User: The target is an ATPase from a Clostridiales bacterium, possibly just one domain of it.

Target sequence: MKVRKRNGSIQAFSIDKIRLTLECISDDLNQPLTGSDLSLLTEEIERKVIQTGKSIIDSAEIKKIVVEVLEKLGFKRIAKAYDEFDKSKY

Starting minibinder: PSDDEAVYEALLPVVDLFLAYQEGKVSEEEAKRQIAILMNEAATRLKALGMDVDKVVDSFKGYLLMKFGGPPLSREELEKRIQHHIAYHML

Predicted complex (target, then binder):
């Protein structure tokens, strides 16, 4: 499974990068995810990425899956922050 | 080295600067001025190599600017934050 990044480059899919981003965003909101939360979220995200059946997935589709899983599991504030991170004034 | 590794390495001098500020070796005002210079230099060099780094650089710079006056951050935490901004914006 590979990811097509915004600049067109292709890299191996890494769930660990998504886990890192979820950890950092949740910490910034003072709503830290537990190790159990991170594991459940990353397992569900990875399952959905694999379920697309694609050998190469666009990074935009991965971001949509991440937001969807966060919302489904009740992490709406983190989902909003994740979706808006590329638009943030950081 | 990969593009991600090159960006990470180029941003490490900014970590050194922020740590120096936390240690009292550089004033907040001077640290903010030097961060702007170091970020611009890193972005210029990386873009000359063909990397699209504006989002990563702007995002990490904004993060650091918000951390002035806050609790001290370890080198490990600052390096983790670089990796976070790379992972998110260079997807």
């Amino acid at each position: 499974m590979k990811v097509r990044k915004r600049n067109g480059s292709i890299q191996a899919f890494s769930i660990d990068k998504i886990r890192l981003t979820l950890e950092c965003i949740s910490d910034d909101l003072n709503q830290p995810l537990t190790g159990s939360d991170l594991s459940l979220l990353t397992e569900e995200i990875e399952r959905k990425v694999i379920q697309t059946g694609k050998s190469i997935i666009d990074s935009a589709e991965i971001k949509k899956i991440v937001v969807e899983v966060l919302e489904k599991l009740g992490f709406k504030r983190i989902a909003k922050a994740y979706d808006e991170f590329d638009k943030s004034k950081y | 080295p990969s593009d991600d590794e090159a960006v990470y390495e180029a941003l490490l001098p900014v970590v050194d600067l922020f740590l120096a500020y936390q240690e009292g070796k550089v004033s907040e005002e001077e640290a903010k001025r030097q961060i702007a210079i170091l970020m611009n230099e890193a972005a210029t060099r990386l873009k000359a190599l063909g990397m699209d780094v504006d989002k990563v650089v702007d995002s990490f710079k904004g993060y650091l600017l918000m951390k002035f006056g806050g609790p001290p951050l370890s080198r490990e935490e600052l390096e983790k934050r670089i990796q976070h901004h790379i992972a998110y914006h260079m997807l």

Model: Every structure and binding outcome here is computed, not measured.

User: Were the binder to carry H89F, how would it fare against the target?

Model: Better than the starting design, by prediction. Position 89, in the binder's fourth helix, lies against the target's loop residues F85 and D86 with either side chain. The partners stay the same, so the gain may come from a larger, less polar ring suiting the target's F85. H89F is carried forward.

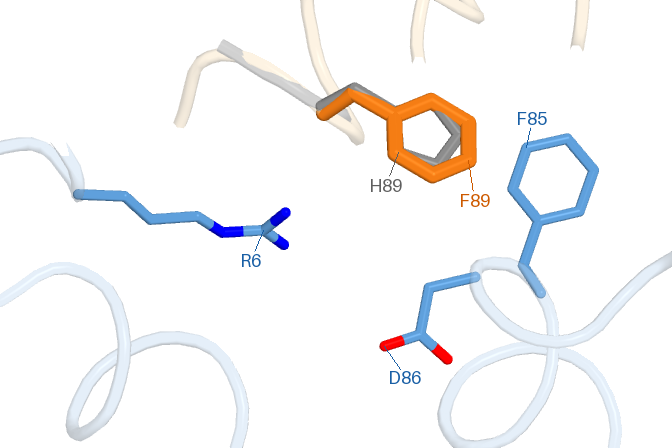
H89F beside target R6, F85 and D86, with the old side chain gray, the new one orange and target residues blue. Throughout, dashed lines are the polar contacts of just the one model drawn; the text follows the consensus of the predictions, so the two can differ.

User: Should I expect S59D+R81Y to boost binding?

Model: No, expect a steep decline, with no reliable binding arrangement predicted. The binder's S59, in the third helix, only grazes target F85 and Y90, but its R81, in the fourth, touches target C24 and forms a salt bridge with D28. Tyrosine cannot keep that charge pairing, though either change could be responsible. Neither is kept.

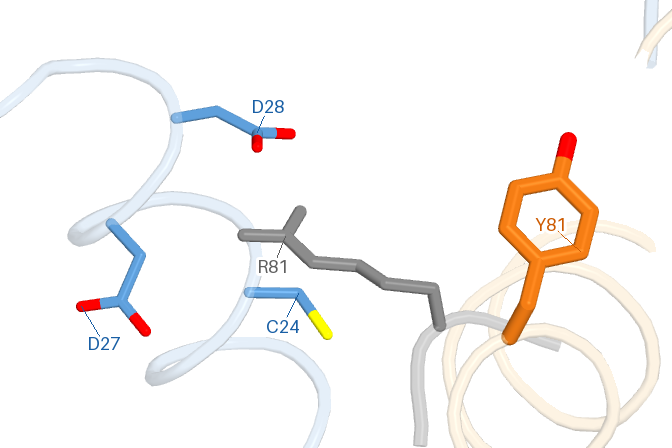
R81Y with target C24, D27 and D28.

User: How would you categorise Y63A+Q83E: affinity-enhancing, affinity-reducing or affinity-neutral?

Model: Affinity-reducing, by prediction, and the variant cannot be placed on the target with confidence. The binder's Y63 only brushes target Y90, as its Q83 does target L20, so these faint contacts don't explain the decline. The pair is dropped.

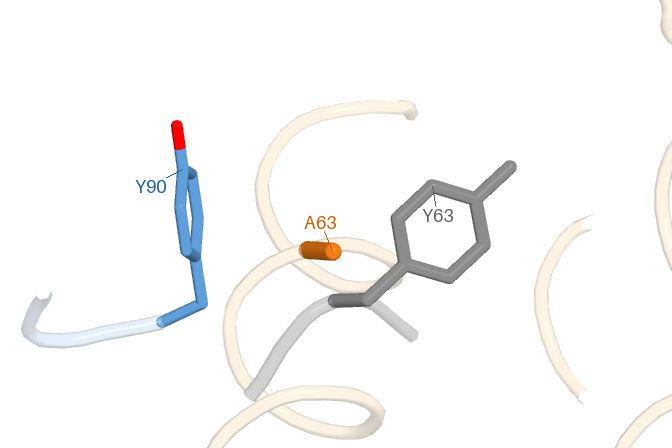
Y63A with target Y90.

User: Good or bad for binding: M66H+M90F?

Model: Good, the predictions say. In the binder's third helix, H66 rests against target Y90 as methionine did. At binder position 90, a backbone hydrogen bond to K5, on a target strand, gives way to packing against that lysine, whose long carbon chain may suit a ring. The binder's L91 also gains contact with target I18. Neither change can be credited alone, and both join H89F in the best design so far.

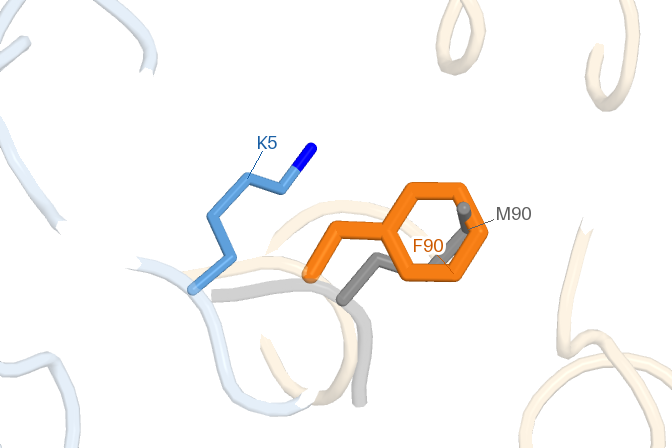
M90F with target K5.

User: If the binder carried E77K, how would it compare with the best design so far?

Model: It is predicted to bind worse. Neither residue at this fourth-helix position holds a steady contact with the target. Elsewhere, the binder's K80 and R81 lose target C24, while new links appear, including a salt bridge from binder K55 to target D86. The effect seems indirect, and the contacts offer no clear cause. This variant is set aside.

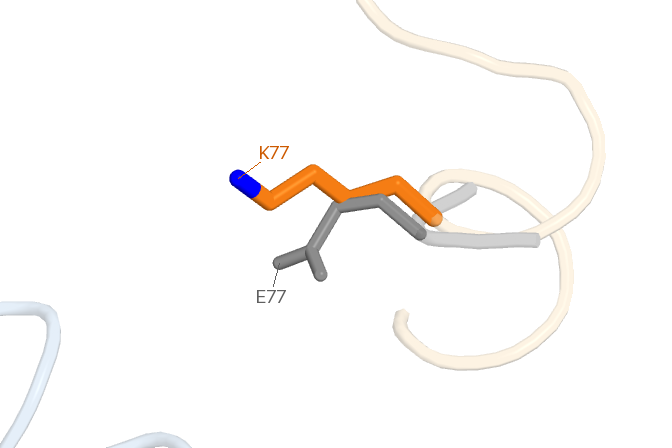
E77K, with no target residue close enough to be drawn.

User: Is H84G likely to strengthen binding?

Model: No, a large decline is predicted. The binder's H84, in the fourth helix, nestles among target L20, T21, C24, I25 and F85. Glycine offers only a backbone hydrogen bond to T21, and the binder's K80, Y88 and F90 each lose a contact too. Removing the ring probably costs packing that nothing in this variant makes up for, so it is not adopted.

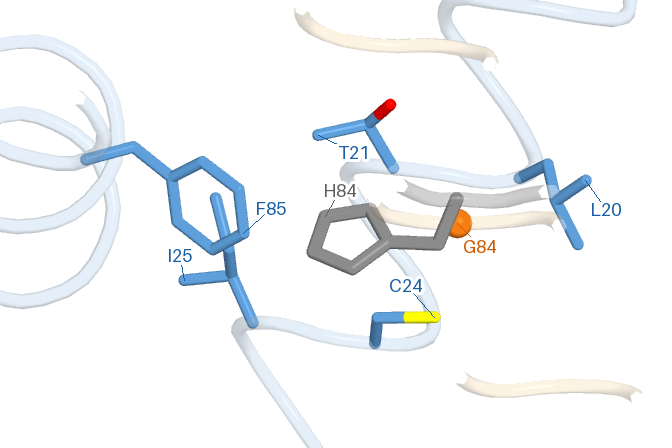
H84G with target L20, T21, C24, I25 and F85.

User: Would you class L91I as enhancing, reducing or neutral for affinity?

Model: Affinity-neutral, as modelled. Leucine at the binder's tip touches target I18 and I62, with a backbone hydrogen bond to target S59. Isoleucine touches target I62 and K63 instead, and the binder's Y88 also reaches K63. The similarly sized hydrophobic residues seem to trade comparable contacts. L91 stays.

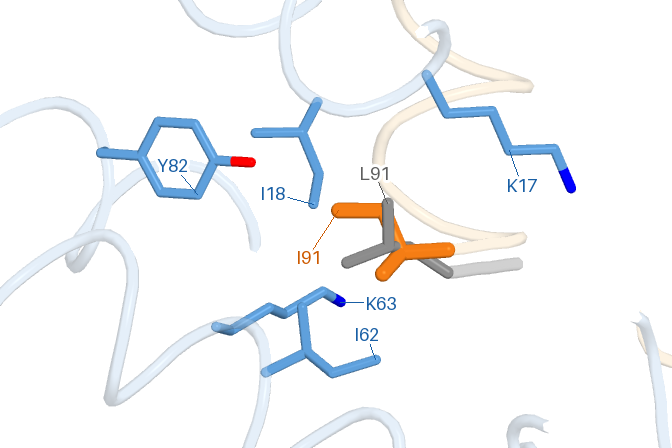
L91I with target K17, I18, I62, K63 and Y82.

User: Is D4V+H66V+K80V good or bad for binding?

Model: Very bad, in the prediction, which yields no dependable complex. The binder's D4, in the first helix, forms salt bridges with target K5 and K17. Its H66 meets target Y90, and its K80 lies along target L20 and C24 while pairing with E23. Valine can form none of those salt bridges, a plausible cause, though the three changes can't be separated. All are discarded.

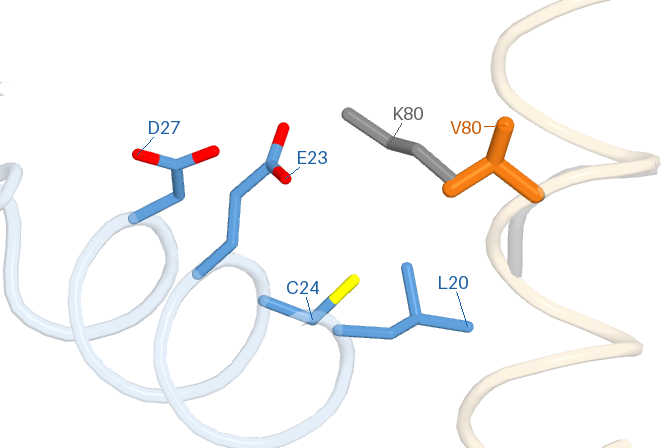
K80V, with the variant laid onto the earlier design's pose, beside target L20, E23, C24 and D27.

User: How would a binder with S59P+R81A+Y88W fare?

Model: It is expected to fare far worse than the best design so far, with no trustworthy fit to the target. The binder's Y88, in the fourth helix, sits among target T21, I25, Y82, F85 and D86 and hydrogen-bonds to the Y82 backbone. Tryptophan may be too bulky there, but alanine also removes the salt bridge to target D28, and proline could disrupt the binder's third helix. None is kept.

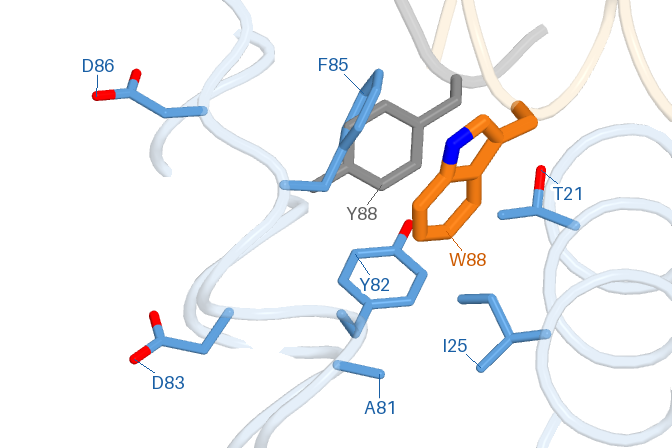
Y88W with target T21, I25, Y82, F85 and D86.

User: Should I expect a boost from E77K+R81Q+H84G?

Model: Yes, a large boost is predicted. The binder's Q81 gives up arginine's salt bridge with target D28 but hydrogen-bonds to the backbone of target C24. G84 bonds through its backbone to target T21, and K77 just reaches target D27. Target D28 now takes a hydrogen bond from binder Y63 and a salt bridge from binder K67, although binder K80 loses target L20 and E23.

E77K and H84G were each unfavorable alone, so the gain appears to depend on the combination. Perhaps smaller residues at 81 and 84 let the helices settle closer together, though R81Q is not tested alone. This becomes the best design so far.

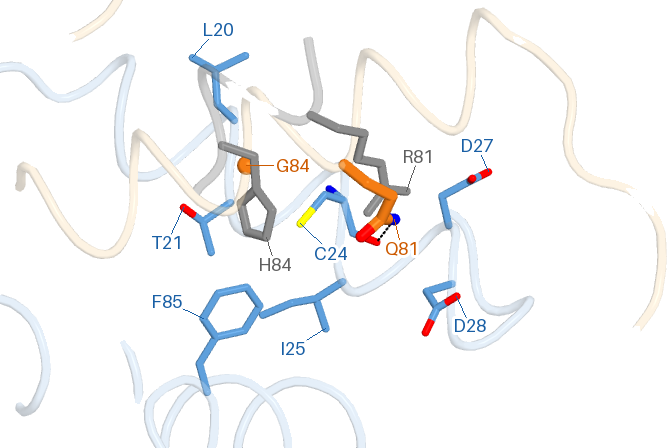
H84G and R81Q with target L20, T21, C24, I25, D27, D28 and F85.

User: Which category fits H66E+K77E+Y88V: affinity-enhancing, affinity-reducing or affinity-neutral?

Model: Strongly affinity-reducing, by prediction, with no convincing placement. The binder's Y88 now touches target T21, K63, Y82, F85 and D86, with backbone hydrogen bonds to T21 and K63. Valine probably cannot span that site. The glutamates also add negative charge where the binder met target Y90 and the acidic D27, so the blame may be shared. The variant is dropped.

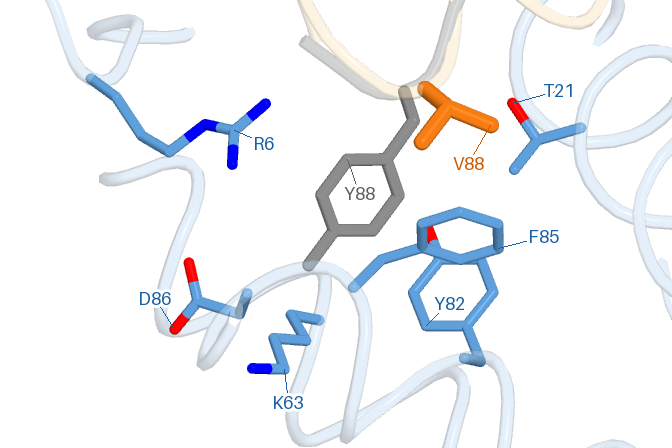
Y88V with target R6, T21, K63, Y82, F85 and D86.

User: Good or bad for binding: F89Y?

Model: Neither, as computed. Both rings lean on target F85 and D86, and the added hydroxyl gains no hydrogen bond to the target. The ring itself seems to do the work, and the binder keeps F89.

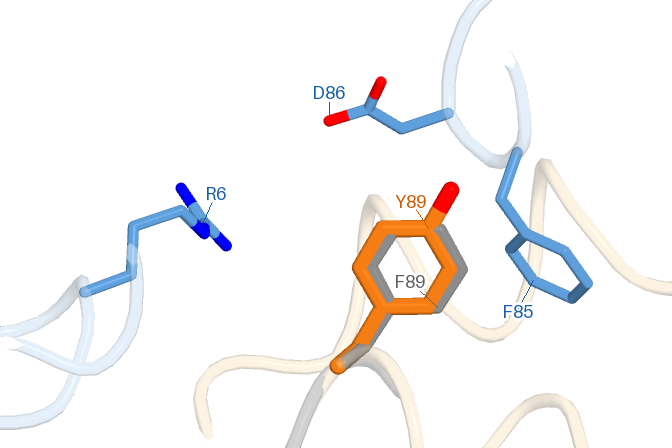
F89Y with target R6, F85 and D86.

User: Were the binder to carry Y88L, how would it compare?

Model: Far worse than the best design so far, as modelled. Leucine still touches target T21, Y82 and F85 and adds C24, I25 and a backbone hydrogen bond to R6, but it loses K63 and D86. The binder shifts, and its Y63 and K67 let go of target D28. This single change suggests that hydrophobicity is not enough and that tyrosine's particular shape helps seat the binder. Y88 stays.

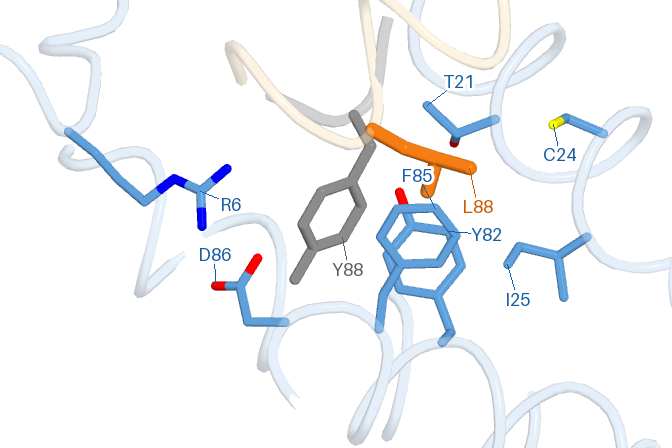
Y88L with target R6, T21, C24, I25, Y82, F85 and D86.

User: Would K80Q+F90Y boost binding?

Model: No, expect a sharp decline in predicted binding. The binder's K80 lay against target C24, whereas glutamine only skims E23, C24 and D27. Tyrosine at binder position 90 keeps the backbone hydrogen bond to target K17 but loses the one to K5, and binder Y88 loses its bond to target K63. The loosening could stem from either change, and neither is retained.

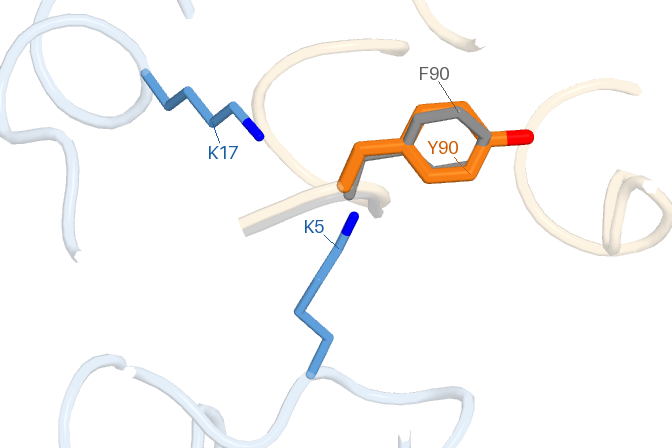
F90Y with target K5 and K17.

User: Is Q83K+Y88V affinity-enhancing, affinity-reducing or affinity-neutral?

Model: It is predicted to be strongly affinity-reducing. Binder position 83 hardly touches target L20 either way. V88 contacts target T21, C24, I25 and F85 but loses K63, Y82, D86 and both of tyrosine's backbone hydrogen bonds. Binder Y63 also loses its bond to target D28. The resemblance to Y88L points toward position 88, without clearing Q83K. Both are dropped.

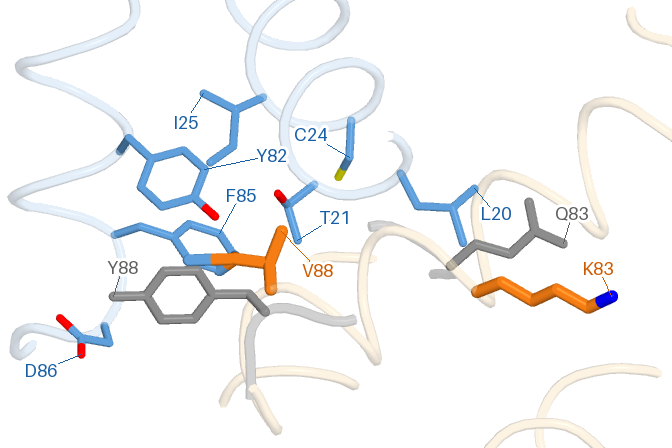
Y88V and Q83K with target L20, T21, C24, I25, Y82, F85 and D86.

User: Would F89L+F90L be good or bad for binding?

Model: Very bad, according to the prediction. The binder's L89 keeps target D86 but loses F85, and its L90 keeps the backbone hydrogen bond to target K5 but not to K17. Binder Y63 again loses its bond to target D28. Leucine may lack the broad, flat surface these sites suit, though the two changes aren't separated. Both phenylalanines remain.

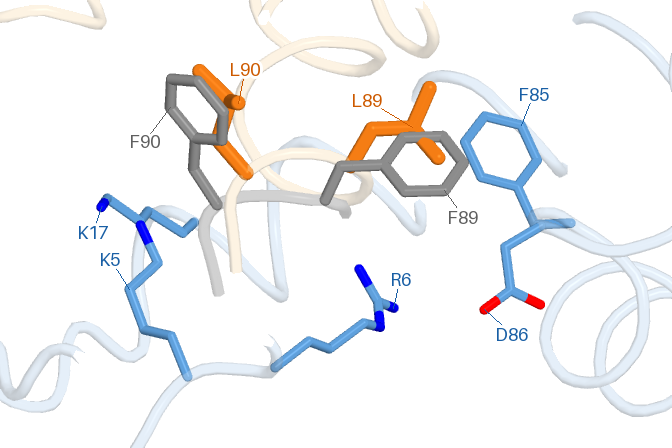
F89L and F90L with target K5, R6, K17, F85 and D86.

User: How would the binder do with H66D+Y88S+F90A?

Model: It is predicted to do far worse than the best design so far, and no credible bound arrangement emerges. The binder loses three rings at once: H66 against target Y90, Y88 among target T21, K63, Y82, F85 and D86, and F90 beside target K5 and K17. The small replacements probably leave too little surface to hold on with, and none is carried forward.

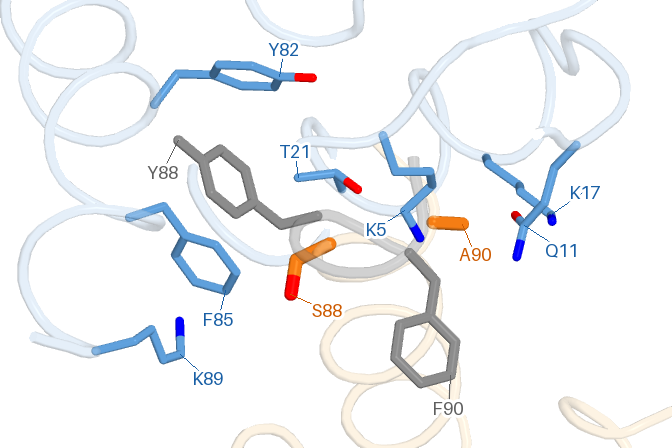
Y88S and F90A with target K5, K17, T21, Y82 and F85.

User: Should I expect H85F+A87E to improve binding?

Model: No, a decline is expected. In the binder's fourth helix, phenylalanine at 85 keeps histidine's contact with target F85 and adds C24 and D28. E87 still touches target K17 but loses alanine's contact with L20. Binder D4 loses its salt bridge to K17, and binder Y63 its hydrogen bond to D28. The larger side chains may displace useful partners, though their separate effects are unknown. Neither is kept.

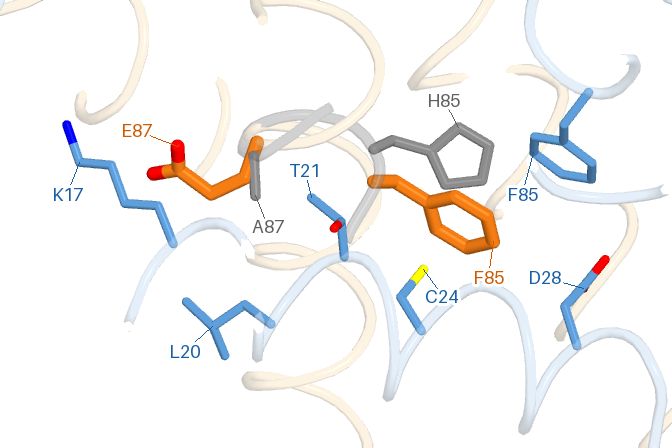
Binder changes A87E and H85F with target K17, L20, T21, C24, D28 and F85.

User: Which design is best overall?

Model: The one carrying M66H+E77K+R81Q+H84G+H89F+M90F. It is predicted to bind far better than the starting design, with a confidently modelled interface.

Its sequence is: PSDDEAVYEALLPVVDLFLAYQEGKVSEEEAKRQIAILMNEAATRLKALGMDVDKVVDSFKGYLLHKFGGPPLSREKLEKQIQGHIAYFFL

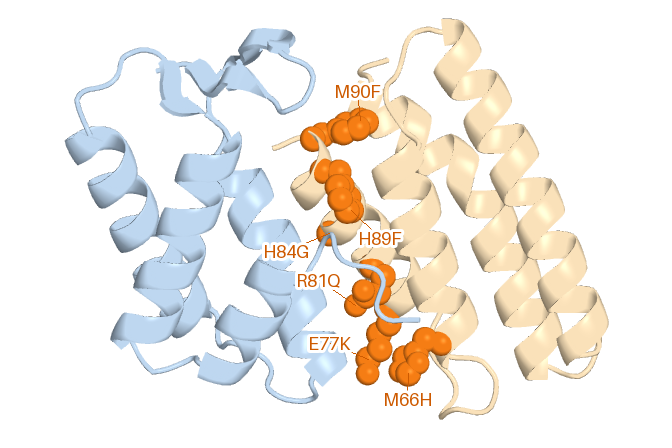
The final complex, with the target pale blue, the binder pale orange and side chains that differ from the start as orange spheres.

User: What does this target want from a binder?

Model: The predictions favor an aromatic end to the binder's fourth helix. Position 88 wants tyrosine, set among target T21, K63, Y82, F85 and D86. Position 89 takes phenylalanine or tyrosine against target F85 and D86. Phenylalanine is favored at 90, whose backbone bonds to target K5 and K17, and leucine or isoleucine suits 91, near target I62.

Along the target helix bearing T21 and C24, they favor binder K77, Q81 and G84 as a set, with K80 and a small A87 alongside. In that arrangement, binder Y63 and K67 offer target D28 a hydrogen bond and a positive charge, H66 meets target Y90, and the acidic D4 pairs with target K17.

They argue against replacing the binder's Y88, since every variant that does so is predicted to bind far worse, though only leucine is tested alone. They also disfavor swapping both rings at 89 and 90 for leucine, enlarging 85 and 87 together, or introducing E77K or H84G on its own.